Design review: a minibinder for a TetR/AcrR family transcriptional regulator

The target is a TetR/AcrR family transcriptional regulator from the Terrabacteria group; the sequence shown may be one domain of it.

Target sequence: MGAPVVVSKVAQRREAKVASIVEAAWSLAREHGIQLVSLRHLAKEVGMQQPSLYAYFDSKNALYDAMFADGNRQLLETLDSIDLPADPRVALKTYLGAFADFAVADPARNSLLFRRVVPGFEPSAEAYAVAREALARLVSVMYAAGVTDHGDIDCLVAMTAGLIEAQLSNEPGGDRWLRHLNRMTDVLADNALERRL
Starting minibinder, the first template: MRLTDEELDELDDDEFIWYEVYLANPNGPLAREFRRAAARRAARGESSYVVDTADVDLDEEPDLEELIAEGRRFARSRR

In silico complex, binder last:
């Protein structure tokens, strides 16, 4: 019962170092692009010898997997920090807005999490489970707002993704495309409710 | 070669992960490099932890790829 205080301290220290290595990996990805993250460069960036870094991450894909899980935890924390309004339509717009803001705030993170731009990388089942929790949060507000048909959900998702992509491609840091998110959400949600009648 | 809590707190980040790898594989290539370094320090009349980095530069070792492979096996075993 009280046996593993030493084990707990060691595990906590290892986990803290993993987190700091992942944060350094995000910094390299922001500077050089997600596809150019290198374990050898990362070792130098964090002041570790190469064999030491490989004891944390056995491959570039293992690093991407940790980044994928970490990025989705950041999304979950963002969504879970929001005091959702009682009105289901306002709650839906609030969550889609928060998701869109999250996506455009960090293009490297958006690329790894939502655009599948790293050839040969597939998230582990464990990392994917974190992503599914974030998706479940978004789907739950759609359901509460009366958007329950899978085709209508696909339309909301596609519209949101399209505005994010246009924003990142054409005006990083602005809102030319994202300013339409609330209006388009209303259009699609109104349509979904009308179809139920 | 289990370290006390005080000794663990004194390890830097490289020494810490090397200590974990050493415990998992005390006769592996990483452990051999640290034992060689400890022997060099002892020949100079010095004492130290077996995972002390003072005379160790793994990136410059001729068997770097074997050392990387050991690190990779440890990482896989922890997942």

The structures and binding effects described here are plausible, but all of them are computed predictions and none has been measured.

1. Ile17Lys + Asp57Gln changed helix 2 and a loop of the binder. Predicted binding was greatly reduced, and the template stayed as it was. Binder Ile17 had packed against target Ser52, Ala55 and Tyr56, while Asp57 only grazed target Gln49. The mutant gave no reliable placement on the target, so its new contacts cannot be read. A likely reason is that lysine put a charge where a greasy side chain had been resting on Ala55 and Tyr56.

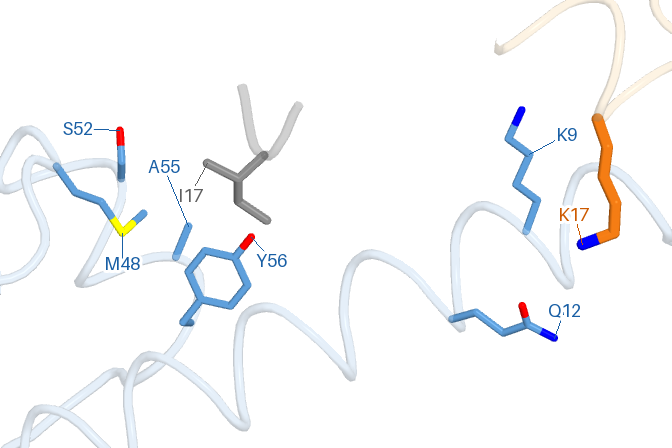
Close-up of Ile17Lys laid onto the template's pose, with the old side chain in gray, the new one in orange and target residues including Ser52, Ala55 and Tyr56 in blue. In every panel, a dashed line is a polar contact in that particular model; a bond that most other predictions lack is treated as absent in the text.

2. Asp13Arg + Glu65Met altered helix 2 and helix 4. This mutant was predicted to bind far more weakly, so the template was kept. Binder Asp13 had formed salt bridges with target Arg13 and Lys17, and binder Glu65 had formed one with target Arg40. No dependable complex was predicted for the mutant. Arginine at position 13 probably repelled the two basic target residues, while methionine had no charge to offer Arg40.

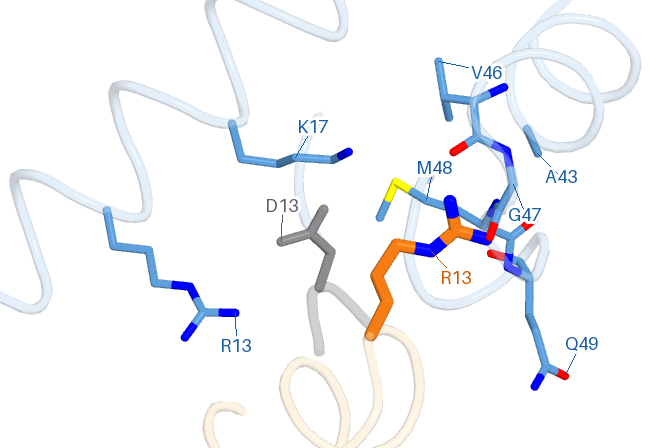
Close-up of Asp13Arg laid onto the template's pose, with target Arg13, Lys17 and Met48 among the residues drawn.

3. Asp59Leu + Phe74Gly paired a loop mutation with one in helix 4. The modelled interaction became much weaker, and the template did not change. The side chain of binder Asp59 had hydrogen-bonded to the backbone of target Gln50, and its own backbone had bonded to Gln49. Phe74 had packed on target Ala55. The mutant's placement was too uncertain to interpret, but leucine cannot replace aspartate's polar contact, and glycine has no side chain to cover Ala55.

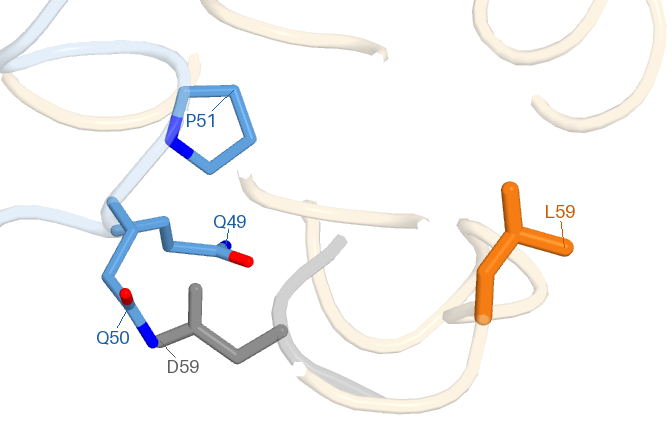
Close-up of Asp59Leu laid onto the template's pose, with target Gln49, Gln50 and Pro51.

4. Leu11Pro + Glu65Leu came next, in the loop before helix 2 and in helix 4. Predicted affinity was much lower; the template carried over unchanged. Binder Leu11 had used its backbone to hydrogen-bond with target Arg13, and Glu65 had paired with target Arg40. Neither contact could be traced in the mutant, whose predicted position was unreliable. Proline restricts the backbone, which may have upset the first contact, and leucine gave up the charge behind the second.

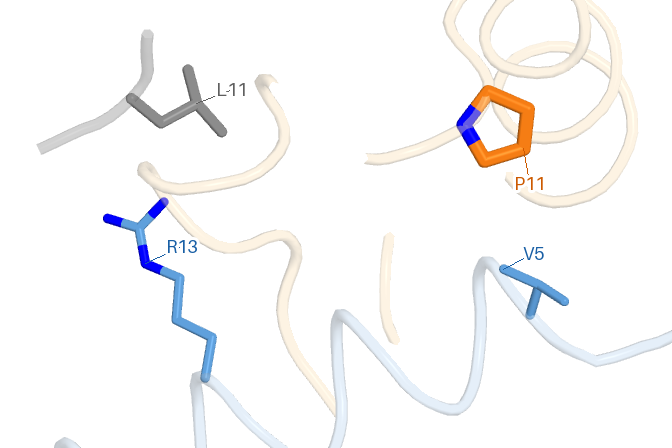
Close-up of Leu11Pro laid onto the template's pose, with target Val5 and Arg13.

5. Asp14Ala + Glu20Thr shortened two acidic side chains in helix 2. The pair was predicted to be very harmful, and the template remained in place. Binder Asp14 had hydrogen-bonded to target Ser52 and to the backbone of Gln49, besides packing on Met48. Glu20 had packed on target Val10 and formed a salt bridge with Arg14. With no trustworthy complex for the mutant, the best inference is a loss of polar and charged partners, though the two losses cannot be separated.

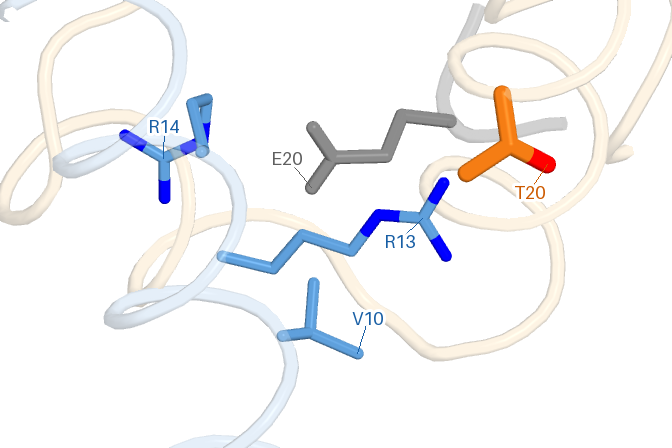
Close-up of Glu20Thr laid onto the template's pose, with target Val10, Arg13 and Arg14.

6. Asp12Trp + Val56Ser replaced one residue in each of two binder loops. Predicted binding fell sharply, leaving the template as before. Both original residues had touched the target through their backbones, Asp12 at target Arg13 and Val56 at target Gln49. The mutant had no well-defined position on the target. The bulk of tryptophan may have disturbed the loop, but the contacts alone do not explain so large a drop.

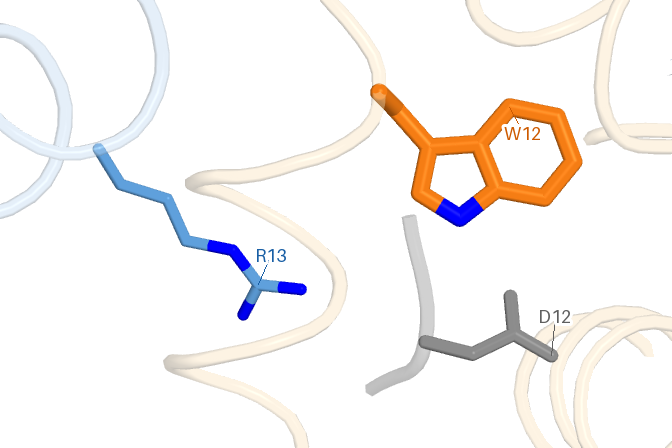
Close-up of Asp12Trp laid onto the template's pose, with target Arg13.

7. Phe16Leu + Arg72Ala trimmed side chains in helix 2 and helix 4. Predicted binding was greatly improved, and this mutant became the new template. Binder Phe16 had packed on target Val10, Arg13 and Arg14; Leu16 kept only Arg13. Arg72 had packed on target Tyr54 and Asp58 and hydrogen-bonded to the backbone of Asp58; Ala72 just packed on Asp58. Elsewhere, Leu8 now packed on target Lys9 and Tyr19 on Val10, while Asp12 lost its backbone bond to Arg13, Asp13 its salt bridge with Arg13, and Trp18 its packing on Ser52. More contacts disappeared than appeared, so they do not account for the gain, nor can it be assigned to either mutation.

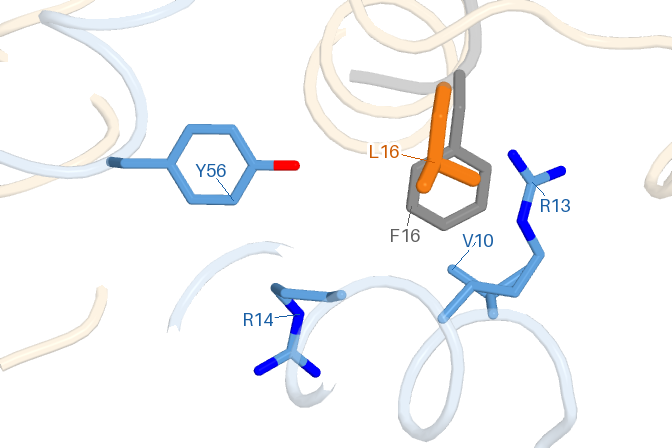
Close-up of Phe16Leu, with target Val10, Arg13, Arg14 and Tyr56.

8. Ser47Val + Glu70Asp modified a loop and helix 4. Predicted affinity was essentially unchanged, and the template was retained. Neither binder position had a steady contact with the target before or after the swap. That fits the flat result: valine altered polarity and aspartate shortened an acidic side chain, but both did so away from the interface.

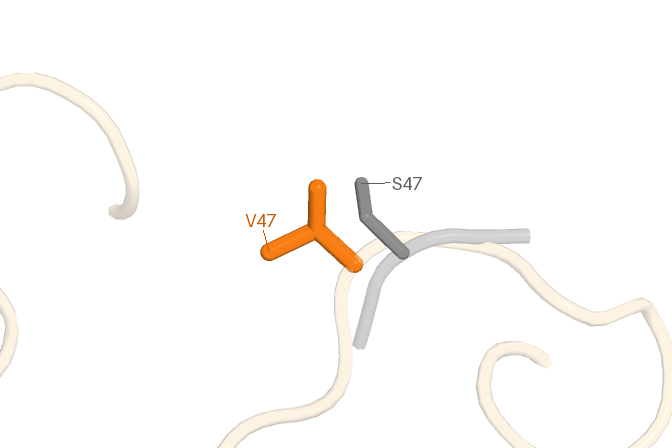
Close-up of Ser47Val, where no target residue lies near enough to be drawn.

9. Asp5Gln + Asp14His removed an acidic residue from each of helices 1 and 2. The modelled interaction weakened severely, so the template stood. Binder Asp5 had packed on target Lys9. Asp14 had packed on target Gln49, bonded to its backbone and also hydrogen-bonded to Ser52. The mutant did not settle into a credible complex. Histidine is polar but larger than aspartate, and may not have fitted the space that Asp14 used.

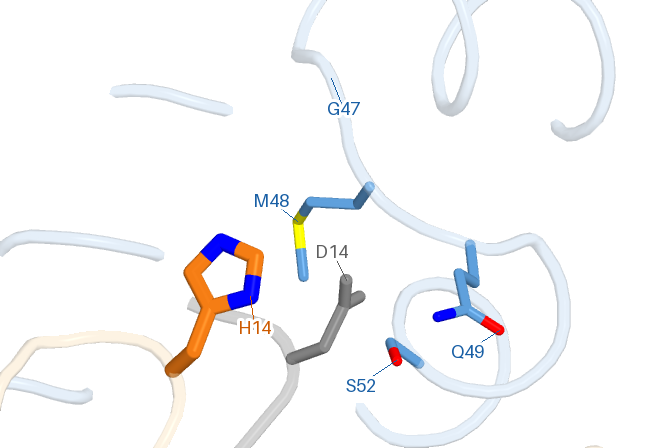
Close-up of Asp14His laid onto the template's pose, with target Gly47, Met48, Gln49 and Ser52.

10. Leu11Ser + Ala75Pro was built in the loop before helix 2 and in helix 4. It was predicted to be strongly harmful, and the template was not replaced. Binder Leu11 had held target Arg13 through its backbone, and Ala75 had packed on target Ala55, Phe57 and Asp58. The mutant's predicted placement could not be trusted. Proline tends to break helices, which offers a plausible reason at position 75; the part played by serine is unclear.

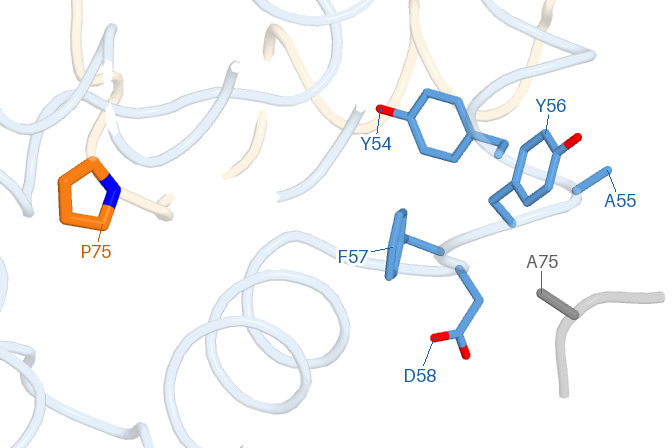
Close-up of Ala75Pro laid onto the template's pose, with target residues including Ala55, Phe57 and Asp58.

11. Leu11Pro + Arg78Tyr combined a loop mutation with one near the end of helix 4. Predicted binding was far poorer, and the template went forward untouched. Binder Arg78 had packed on target Arg14 despite their like charges, so tyrosine might have been expected to ease repulsion. Any such relief did not rescue the mutant, which lacked a reliable complex. Leu11Pro had also accompanied a large loss in mutant 4, so the rigid proline is a reasonable suspect, while Arg78Tyr remains unjudged.

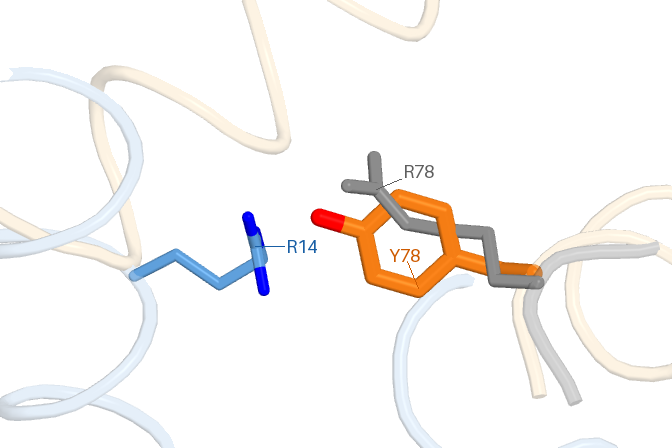
Close-up of Arg78Tyr laid onto the template's pose, with target Arg14.

12. Leu8Glu + Leu16Asp placed acids in helices 1 and 2. Predicted affinity dropped steeply, and the template was left alone. Binder Leu8 had packed on target Lys9 and Val10 and bonded to Arg13 through its backbone; Leu16 had packed on Arg13. Acids beside basic residues look sensible on charge alone, yet no stable arrangement was predicted. The loss of greasy surface probably outweighed any attraction.

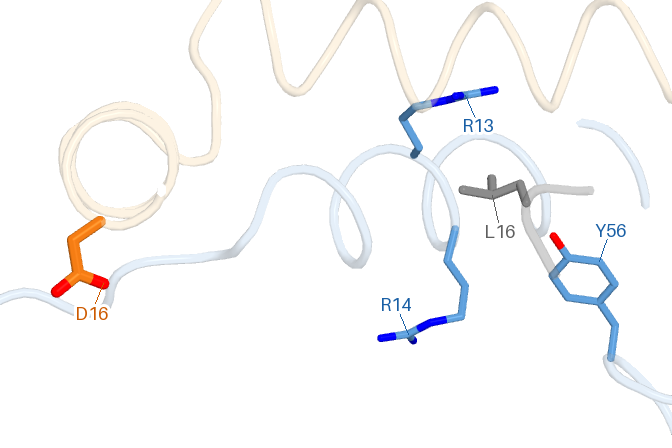
Close-up of Leu16Asp laid onto the template's pose, with target Arg13, Arg14 and Tyr56.

13. Ala42Arg + Glu70Asp changed helix 3 and helix 4. Predicted binding was improved, and this mutant became the template. Neither position had a steady target contact before or after, so the contacts do not explain the gain. Glu70Asp had made no clear difference alongside Ser47Val on the same template, which points towards Ala42Arg as the source, although each result came from a pair.

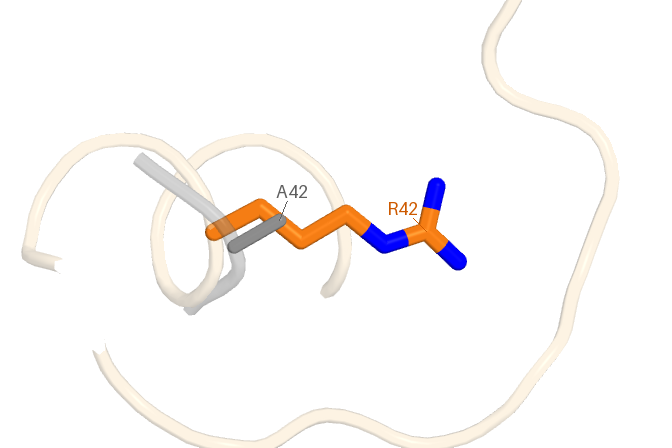
Close-up of Ala42Arg, where no target residue lies near enough to be drawn.

14. Leu64Met + Phe74Tyr made two conservative swaps in helix 4. The combination was predicted to be harmless but no better, so the template was kept. Met64 still packed on target Pro51, as Leu64 had, and Tyr74 still packed on target Ala55, as Phe74 had. Binder Asp13 lost its packing on target Met48. Similar size at position 64 and a retained aromatic ring at position 74 probably explain the tolerance.

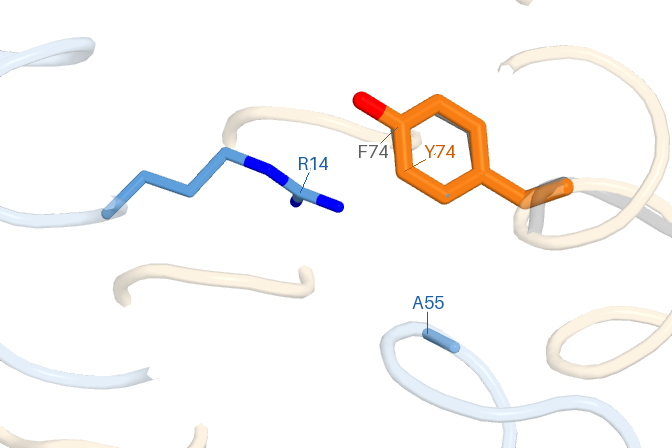
Close-up of Phe74Tyr, with target Arg14 and Ala55.

15. Asp9Gln + Phe74Gly affected helix 1 and helix 4. The predicted interaction was much weaker, and the template held its place. Binder Asp9 had formed a salt bridge with target Lys9, and Phe74 had packed on target Ala55. The mutant's complex was poorly defined. Glutamine is polar but uncharged, so it could not keep the salt bridge, and glycine again removed the ring at position 74.

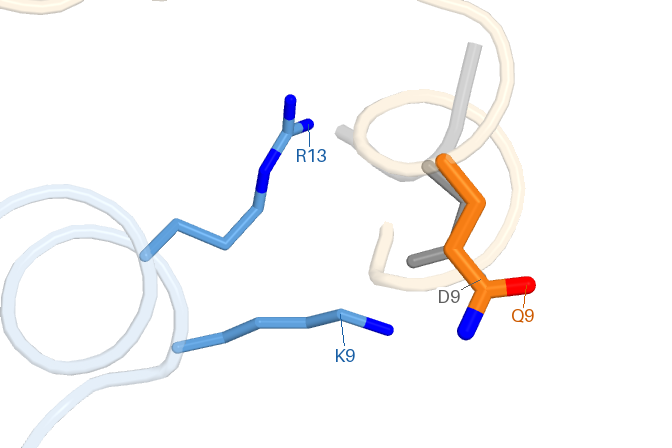
Close-up of Asp9Gln laid onto the template's pose, with target Lys9 and Arg13.

16. Asp14Met + Arg76Tyr altered helix 2 and helix 4. Predicted binding was heavily reduced, and the template was unchanged. Here the complex could still be read. Met14 packed on target Gln49 but lost the hydrogen bonds to its backbone and to Ser52; Tyr76 packed on target Asp58 but lost the salt bridge. Asp13 regained a salt bridge with target Arg13 and Leu16 packed on Val10, while Asp13 lost Met48 and Trp18 lost Gln49. The pattern suggests that packing could not make up for the lost polar and charged contacts.

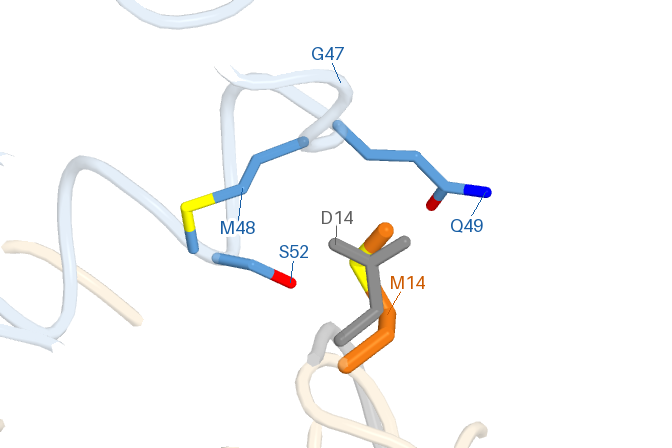
Close-up of Asp14Met, with target Gly47, Met48, Gln49 and Ser52.

The best design overall was the mutant from paragraph 13, carrying Phe16Leu, Arg72Ala, Ala42Arg and Glu70Asp, with predicted binding far better than that of the starting design.

Final sequence: MRLTDEELDELDDDELIWYEVYLANPNGPLAREFRRAAARRRARGESSYVVDTADVDLDEEPDLEELIADGARFARSRR

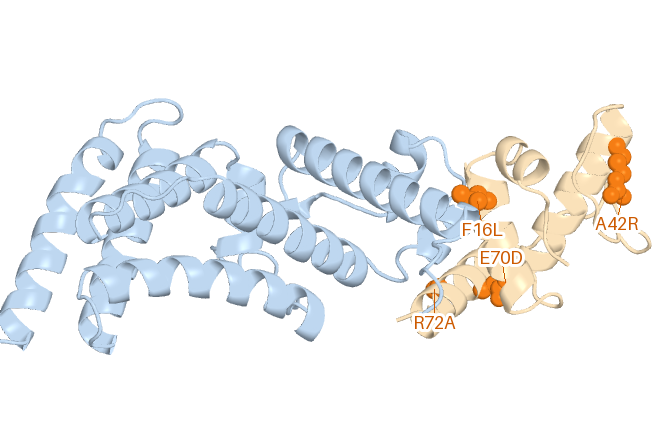
The whole final complex, with the target in pale blue, the binder in pale orange and the side chains that differ from the start as orange spheres.

What this target wants from a binder

The predictions favor an acidic face on helices 1 and 2 against the target's basic helix. Binder Asp9 pairs with target Lys9, Asp13 with Lys17, and Glu20 with Arg14. Keep these acids, and avoid a basic residue at position 13. Asp14 deserves particular care: alanine, histidine and methionine there all came with large predicted losses, each time beside another mutation.

Between the charges, the predictions favor greasy side chains. Leu8, Leu16 and Ile17 serve this role, and acids at 8 and 16 or lysine at 17 appeared only in failing pairs. Leucine at 16 was accepted in the best design, but its benefit was never separated from that of Arg72Ala.

Helix 4 needs modest greasy residues at 64, 67 and 68 near target Pro51, an aromatic ring at 74 against Ala55, and small Ala75 beside Ala55, Phe57 and Asp58. Methionine at 64 and tyrosine at 74 were tolerated together; glycine at 74 is best avoided. Arg76 and Arg79 suit acidic Asp58.

Leave Leu11 alone, since proline and serine there both accompanied large losses, and avoid proline within helix 4. Finally, look beyond the contact surface: Ala42Arg probably helped without touching the target, for reasons the model does not show.